# Mutating a nanobody against a UPF0102 protein

A tryptophan set among phenylalanines on a helix was the most distinctive residue of this site, which also took in a nearby strand. The target was UPF0102 protein KHX55_00645 from Pseudomonadota, possibly a single domain of it, and the binder was a nanobody. All structures and outcomes were computed, and none was measured experimentally.

Target sequence: MNNYHAGHFAEKIARWFLFFKGYRLIAQNYITGRGTNAGEVDLIVCRGKTLVFVEVKKRSSPERAAYAVLPAQQRRIRRAAEVFLAKHPQFKDYNIRFDAFLVCFPCRFLHLISVF

Starting nanobody: QVKLEESGGGLVQAGRSLRLSCAASEHTFSIIGMGWFRQAPGKERESVAVIRVSDGRTSYADSVKGRFTISRDNAKKTLYLQMNSLKPEDTAVYYCAAADRYYELYISWGQGTQVTVSS

This is the structural model for those sequences.
């Protein structure tokens, strides 16, 4: 199973809902480093004093949400967060959060808050 | 589930305007946003314009900025898309959509209305 990329539509839907929930987009498709040390995350958003790193996943069903982001992906997302924060000290006092956004096309979606 | 009914599509010459309407025939207080999407033949459905219910703030696709205006009549619960300076590449089926968070996150889609822009 190779799902490194959520579809363009899935990411647009996630941004749509995050916008509706009051989040501001900081970055998308943030990638840093190379190879096994690469950091990557689909969306970086903020609301108030909370900076959120969001991974977007396509799923056939939302019922198995507990395993939304695999450990290897979690490591890459945390690496992206480390690099991003080092380069953007304006966020040093922000609360950091890691979310997942599941897209069950065409109609159902799940925003999993603080899932790693 | 909100029922959405689009109207206002049709055939129009490039450079002209159309106004799309979307009436919500059934409404819940859990709607957090509405928008217009479009799908051209052989292409993925894309966001055109969205409006946030809480404060009316809008967002547009780069390809339509300055030409299209989304608006909402809160009293009539009707969503509009004013499409000016139409181009052949705007030809698509346009869908009204409503985002709902009654349980989880849910999108209700309208049936679509065809817009065809001739050169």
């Amino acid at each position: 199973m190779n799902n490194y990329h959520a579809g363009h539509f899935a990411e647009k839907i996630a941004r749509w809902f995050l916008f509706f929930k009051g989040y501001r987009l900081i970055a998308q498709n943030y990638i840093t480093g190379r190879g096994t040390n690469a950091g990557e995350v689909d969306l970086i958003v903020c609301r108030g004093k909370t900076l959120v790193f969001v991974e977007v996943k396509k799923r056939s069903s939302p019922e198995r949400a507990a395993y939304a982001v695999l450990p290897a992906q979690q490591r890459r997302i945390r690496r992206a967060a480390e690099v991003f924060l080092a380069k953007h000290p304006q966020f040093k006092d922000y609360n950091i959060r890691f979310d997942a956004f599941l897209v069950c096309f065409p109609c159902r979606f799940l925003h999993l808050i603080s899932v790693f | 589930q909100v029922k959405l009914e689009e109207s206002g599509g049709g055939l129009v010459q490039a450079g002209r305007s159309l106004r799309l309407s979307c009436a919500a025939s059934e409404h819940t207080f859990s709607i957090i946003g509405m928008g217009w999407f479009r799908q051209a033949p052989g292409k993925e459905r894309e966001s055109v314009a969205v409006i946030r219910v809480s404060d009316g703030r809008t967002s547009y696709a780069d390809s339509v900025k300055g030409r299209f205006t989304i608006s909402r009549d809160n009293a009539k619960k009707t969503l509009y898309l004013q499409m000016n300076s139409l181009k052949p590449e705007d030809t698509a089926v346009y869908y009204c959509a409503a985002a709902d968070r009654y349980y989880e996150l849910y999108i209700s889609w309208g049936q679509g209305t065809q817009v065809t822009v001739s050169s």

Numbering ran sequentially along each chain, without an antibody scheme. Each mutant was compared with the parent sequence, the best design up to that point.

## Serine in place of Gly33

The binder's Gly33, in CDR1, only grazed target Phe20. In the prediction, serine appeared to impair binding. No reliable pose emerged, perhaps because there was little room for a side chain.

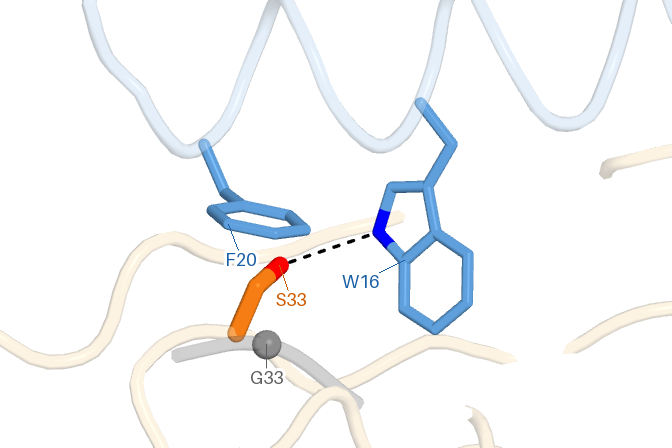
Serine in place of Gly33 near target Trp16 and Phe20, with the old residue gray, the new orange and the target blue. Throughout, dashed lines are the polar contacts of just the one model drawn; only those that persist from model to model count as bonds in the text.

## Lysine in place of Tyr106

The binder's Tyr106, in CDR3, rested on Cys107 and Arg108 of the target strand. With lysine, the mutant was expected to bind about as tightly as its parent. Lysine kept only the Cys107 contact, and binder Glu44 lost a hydrogen bond to target Phe9. The ring seemed dispensable.

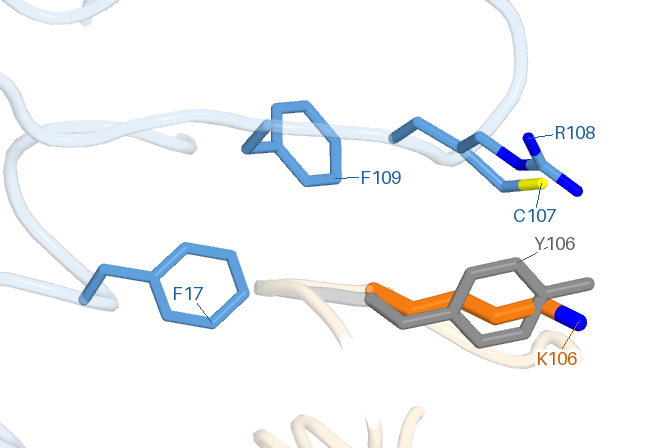
Lysine in place of Tyr106, near target Cys107 and Arg108.

## Lysine in place of Ala99

The binder's Ala99, in CDR3, touched target Phe17 and Phe20. Lysine seemed unfavorable to predicted binding. The complex could not be modelled with confidence, plausibly because burying a charge among aromatic rings is costly.

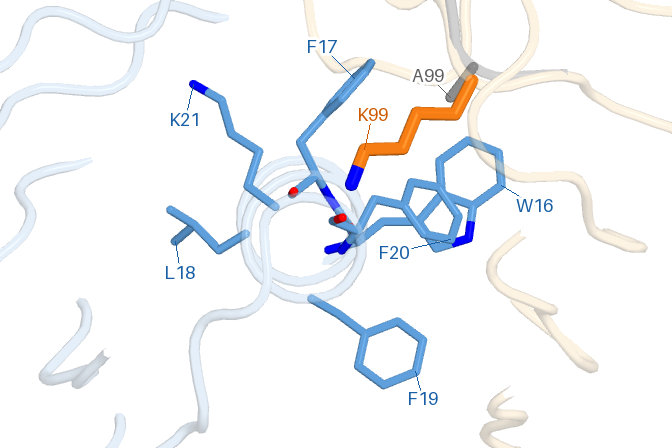
Lysine in place of Ala99, overlaid on the parent's pose near target Phe17 and Phe20.

## Isoleucine in place of Leu105, alanine in place of Ile107

Both CDR3 residues hydrogen-bonded to the target strand, backbone to backbone. Leu105 also packed against target Phe17, Phe101 and Phe109, and Ile107 against target Ile13, Trp16, Phe17 and Phe109. By the model's reckoning, the double mutant was a weaker binder. Its pose was uncertain. Lost hydrophobic packing was a possible cause, though the two mutations could not be separated.

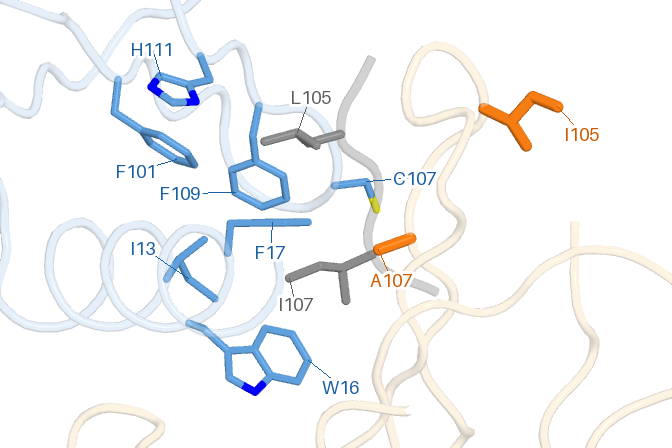
Isoleucine in place of Leu105 and alanine in place of Ile107, overlaid on the parent's pose near target Ile13, Phe17 and Phe109.

## Arginine in place of Tyr106

The parent's Tyr106 still lay against target Cys107 and Arg108. Arginine appeared to have little effect on predicted binding. It put a like charge beside Arg108, and binder Trp109 lost its hydrogen bond to target Pro106. The contacts did not explain this tolerance.

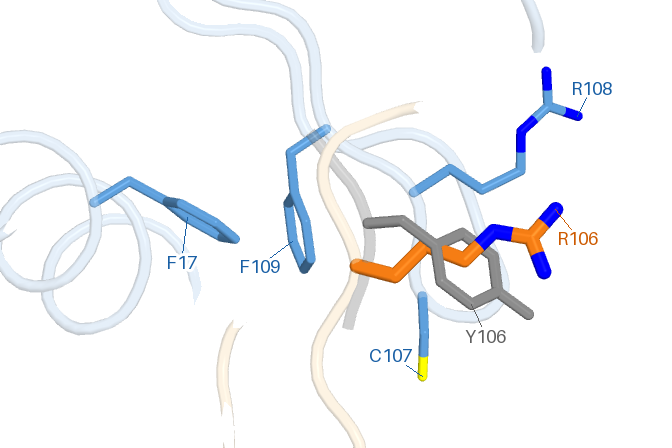
Arginine in place of Tyr106, near target Cys107 and Arg108.

## Leucine in place of Ile51, valine in place of Tyr106

The binder's Ile51, in CDR2, brushed target Phe20, while Tyr106 met the target strand. Following these mutations, the nanobody was expected to bind less tightly. No dependable pose was found, and either change could have been responsible.

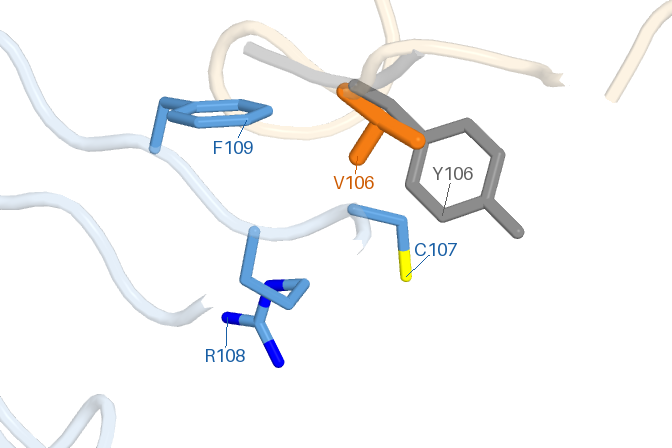
Valine in place of Tyr106, near target Cys107, Arg108 and Phe109.

## Tryptophan in place of Arg52

The binder's Arg52, in CDR2, lay across target Phe19 and Phe20 and hydrogen-bonded to the Phe19 backbone. Tryptophan seemed unfavorable to computed binding. The model settled on no clear pose. A rigid ring may have been unable to reach the backbone as a flexible polar side chain could.

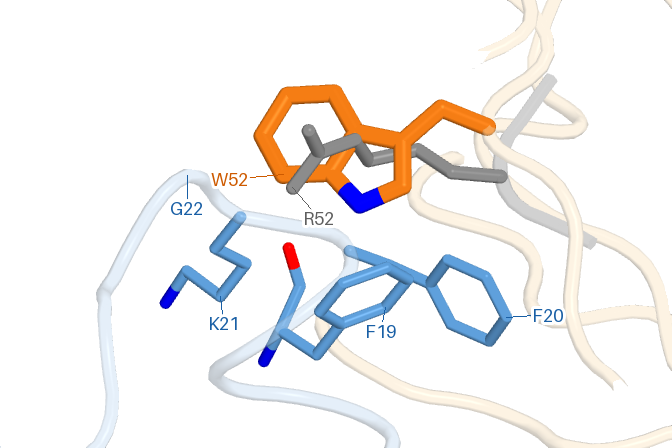
Tryptophan in place of Arg52, near target Phe19 and Phe20.

## Tyrosine in place of Leu105, threonine in place of Ile107

The binder's Leu105 and Ile107 paired with the target strand and shared target Phe17 and Phe109. The model reckoned this mutant a weaker binder than its parent. Its placement was unreliable. Extra bulk at 105, polarity at 107, or both may have disturbed the packing.

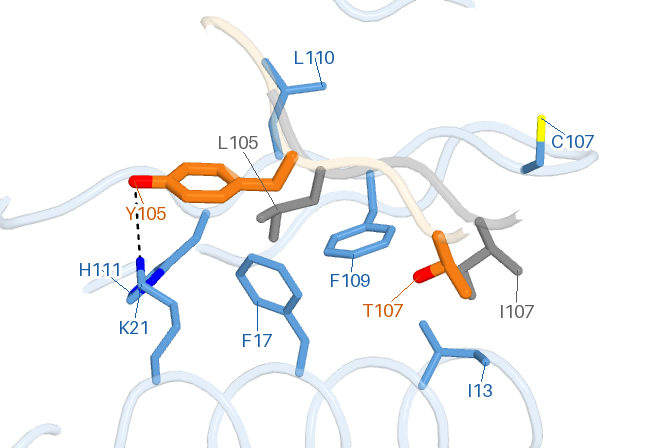
Tyrosine in place of Leu105 and threonine in place of Ile107, near target Ile13, Phe17 and Phe109.

## Phenylalanine in place of Ala99

The binder's Ala99 offered only a methyl group to target Phe17 and Phe20. Phenylalanine appeared to improve predicted binding greatly, and this mutant became the parent sequence. The ring kept both contacts and added target Trp16, which binder Ser59 also reached. Filling this aromatic hollow probably outweighed the loss of framework contacts with target Phe9 and Ile13.

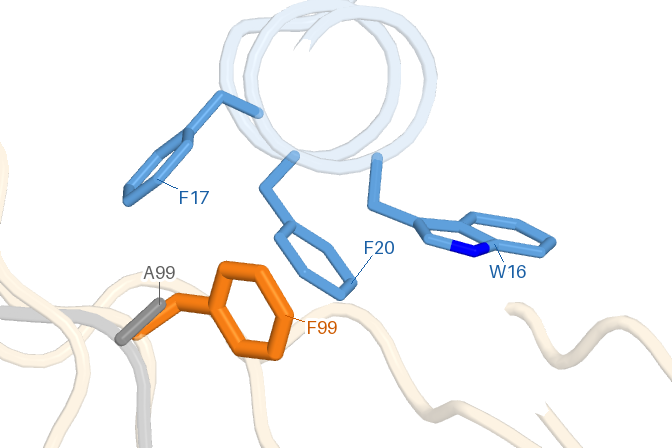
Phenylalanine in place of Ala99, near target Trp16, Phe17 and Phe20.

## Leucine in place of Ile107

The binder's Ile107 now touched target Ile13, Phe17 and Phe109. With leucine, the mutant was expected to bind about as tightly, and the parent was kept. Leucine lost Phe17 but retained the other contacts and the backbone bond to target Cys107, which apparently sufficed.

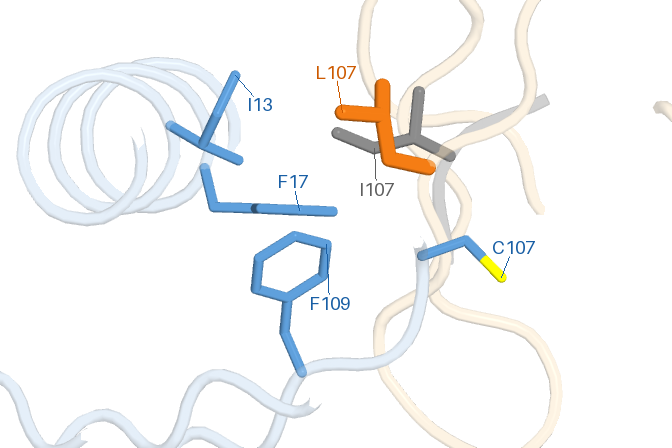
Leucine in place of Ile107, near target Ile13, Phe17, Cys107 and Phe109.

## Threonine in place of Phe99

The binder's Phe99 sat among target Trp16, Phe17 and Phe20. Threonine seemed highly unfavorable to predicted binding. No credible pose remained, presumably because a short, polar side chain suited the hollow poorly.

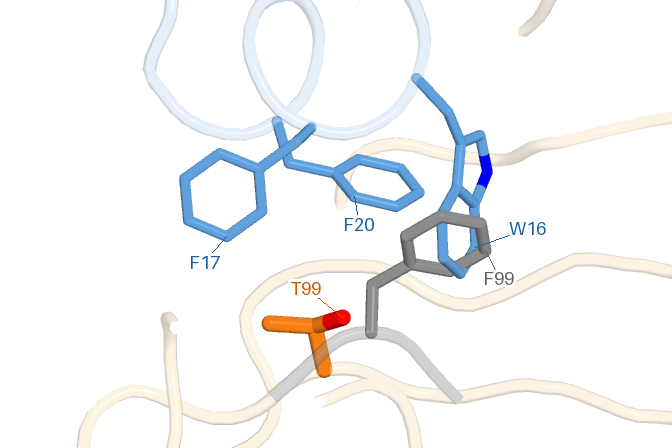
Threonine in place of Phe99, near target Trp16, Phe17 and Phe20.

## Glutamate in place of Gly33

The binder's Gly33 still made only glancing contact with target Phe20. By the model's reckoning, the glutamate mutant was a much weaker binder. As with serine, the pose was uncertain, suggesting a cramped spot or one hostile to polar groups.

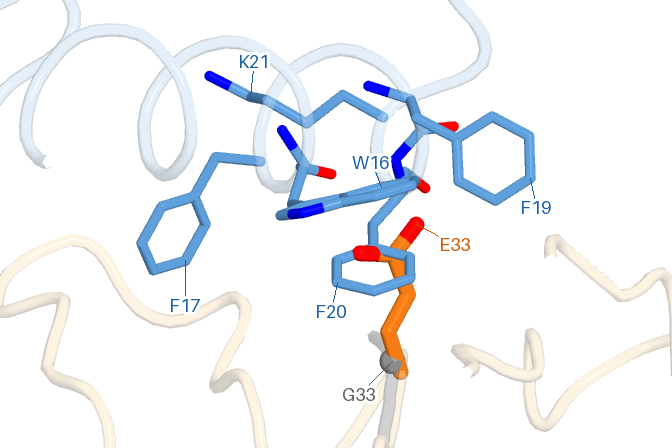
Glutamate in place of Gly33, overlaid on the parent's pose near target Trp16 and Phe20.

## Isoleucine in place of Leu105

The binder's Leu105 contacted target Phe17, Phe101 and Phe109. Isoleucine appeared to impair modelled binding. It kept the backbone bond to Phe109 but lost Phe101, and binder Tyr106 left target Cys107, although the framework gained contacts. Branching close to the backbone may have strained the loop.

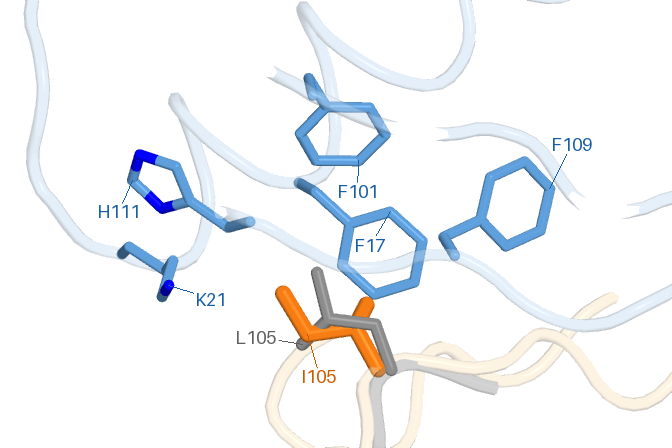
Isoleucine in place of Leu105, near target Phe17, Phe101 and Phe109.

## Aspartate in place of Arg101, glycine in place of Leu105

The binder's Arg101, in CDR3, held a positive charge near target Lys21, while Leu105 packed against the target's phenylalanines. Following both mutations, the nanobody was predicted to bind more tightly, and it became the parent. Asp101 scarcely reached Lys21, and Gly105 kept only the backbone bond to target Phe109. Relief of repulsion or a more flexible loop may have helped, but neither mutation was tested alone.

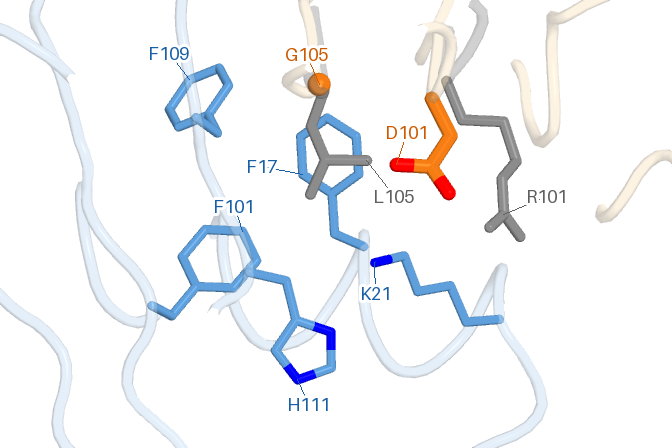
Aspartate in place of Arg101 and glycine in place of Leu105, near target Phe17, Lys21 and Phe109.

## Proline in place of Val50

The binder's Val50, in CDR2, touched target Trp16, Phe19 and Phe20. Proline seemed favorable to predicted binding and was carried forward. It kept the same partners. Binder Ile32 gained target Lys21 and binder Phe37 gained target Phe9 and Lys12, while binder Ser59 left Trp16. The compact ring may have let the surfaces settle together.

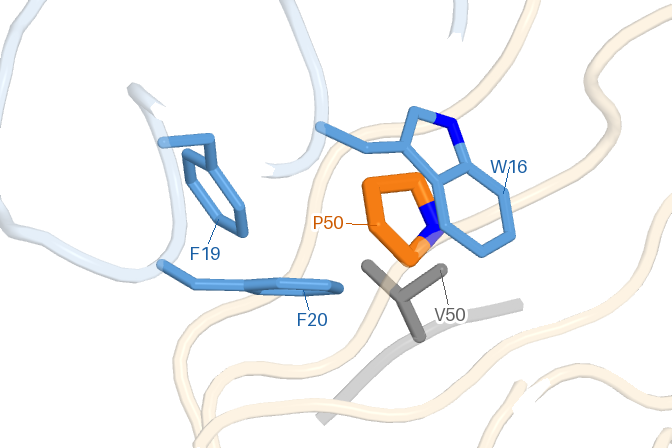
Proline in place of Val50, near target Trp16, Phe19 and Phe20.

## Phenylalanine in place of Pro50, leucine in place of Ile107

The binder's Pro50 met target Trp16, Phe19 and Phe20, and its Ile107 met target Ile13, Cys107 and Phe109. The model reckoned this mutant a far weaker binder. Phe50 lost Phe19, Leu107 lost Ile13, and contacts with target Phe9, Lys12 and Lys21 thinned. Leucine had been tolerated in an earlier parent, so bulk at 50 was the likelier, though unproven, cause.

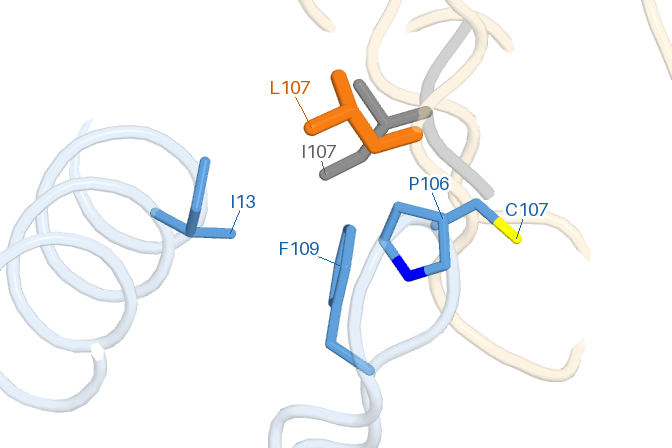
Leucine in place of Ile107, near target Ile13, Cys107 and Phe109.

## Glutamine in place of Arg52, methionine in place of Phe99

The binder's Arg52 hydrogen-bonded to the backbone of target Phe19, and Phe99 now touched target Ile13, Trp16, Phe17, Phe20 and Phe109. The pair appeared to have little effect on predicted binding, so the parent stayed. Gln52 bonded to the Phe20 backbone instead, and Met99 kept all of the ring's partners. Binder Glu44 gained a salt bridge to target Lys12 as some packing elsewhere lapsed. Each substitute seemed to preserve its predecessor's role.

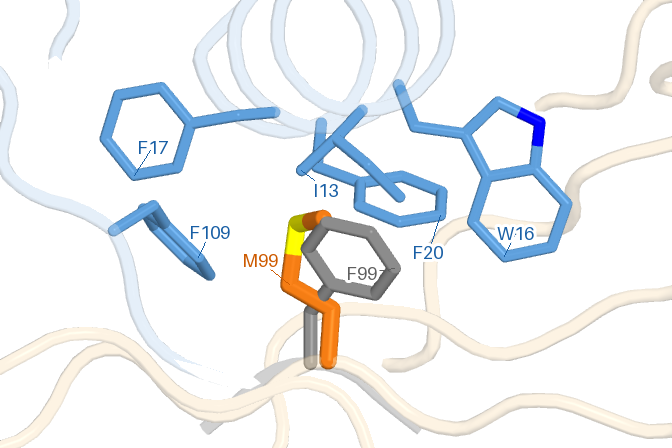
Methionine in place of Phe99, near target Ile13, Trp16, Phe17, Phe20 and Phe109.

## Leucine in place of Ile32, isoleucine in place of Pro50

The binder's Ile32, in CDR1, lay on target Phe17, Phe20 and Lys21, and Pro50 on target Trp16, Phe19 and Phe20. With both mutations, the nanobody was expected to bind less tightly. Leu32 kept its partners, but Ile50 lost Trp16, and binder Ser47 lost its hydrogen bond to that residue. New polar contacts with target Lys12 apparently did not compensate. This hinted at crowding at 50 without isolating it.

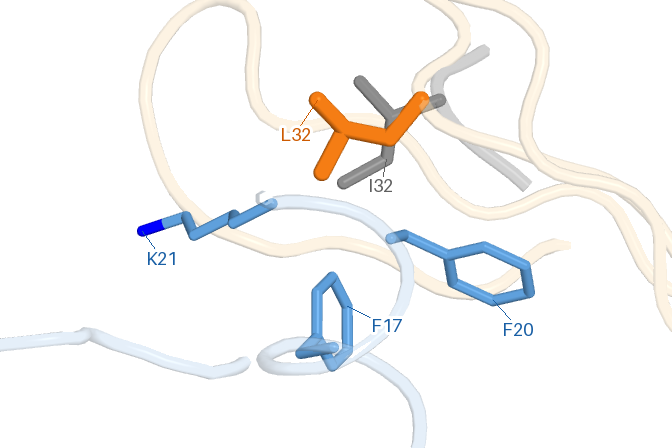
Leucine in place of Ile32, near target Phe17, Phe20 and Lys21.

## Alanine in place of Phe99

The parent's Phe99 spanned the target's helix and strand. Returning to alanine seemed unfavorable to predicted binding. Only target Phe17 and Phe20 stayed within its reach, and although binder Ala97 regained target Trp16, several other contacts lapsed. The hollow was probably underfilled again.

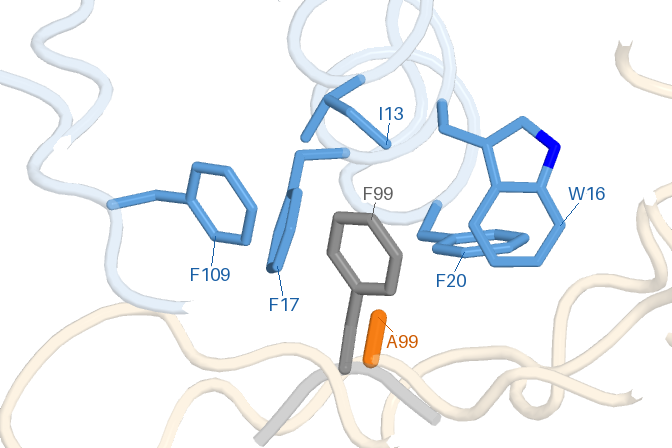
Alanine in place of Phe99, near target Ile13, Trp16, Phe17, Phe20 and Phe109.

## The final design and the target's preferences

The best design overall carried proline in place of Val50, phenylalanine in place of Ala99, aspartate in place of Arg101 and glycine in place of Leu105. It was predicted to bind far better than the starting nanobody, with a confidently modelled interface.

Final nanobody: QVKLEESGGGLVQAGRSLRLSCAASEHTFSIIGMGWFRQAPGKERESVAPIRVSDGRTSYADSVKGRFTISRDNAKKTLYLQMNSLKPEDTAVYYCAAFDDYYEGYISWGQGTQVTVSS

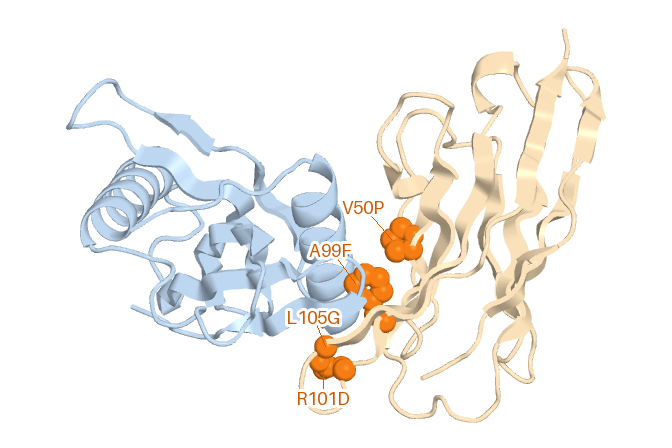
The final complex, with the target pale blue, the binder pale orange and side chains that differ from the start as orange spheres.

The predictions favored covering the target's Trp16, Phe17 and Phe20 with well-fitted nonpolar groups. Binder position 99 called for a large hydrophobic side chain, phenylalanine or possibly methionine, and position 50 for compact proline. A flexible hydrogen-bond donor suited 52. Along the target strand, the favored arrangement kept backbone bonds from binder positions 105 and 107, with isoleucine or leucine at 107, while 106 accepted lysine or arginine as well as tyrosine. Gly105 was favored together with Asp101, which formed a salt bridge to target Lys21 in the final model.

The predictions argued against polar side chains at binder position 33, small or charged ones at 99, tryptophan at 52, isoleucine at 105 and, less certainly, added bulk at 50.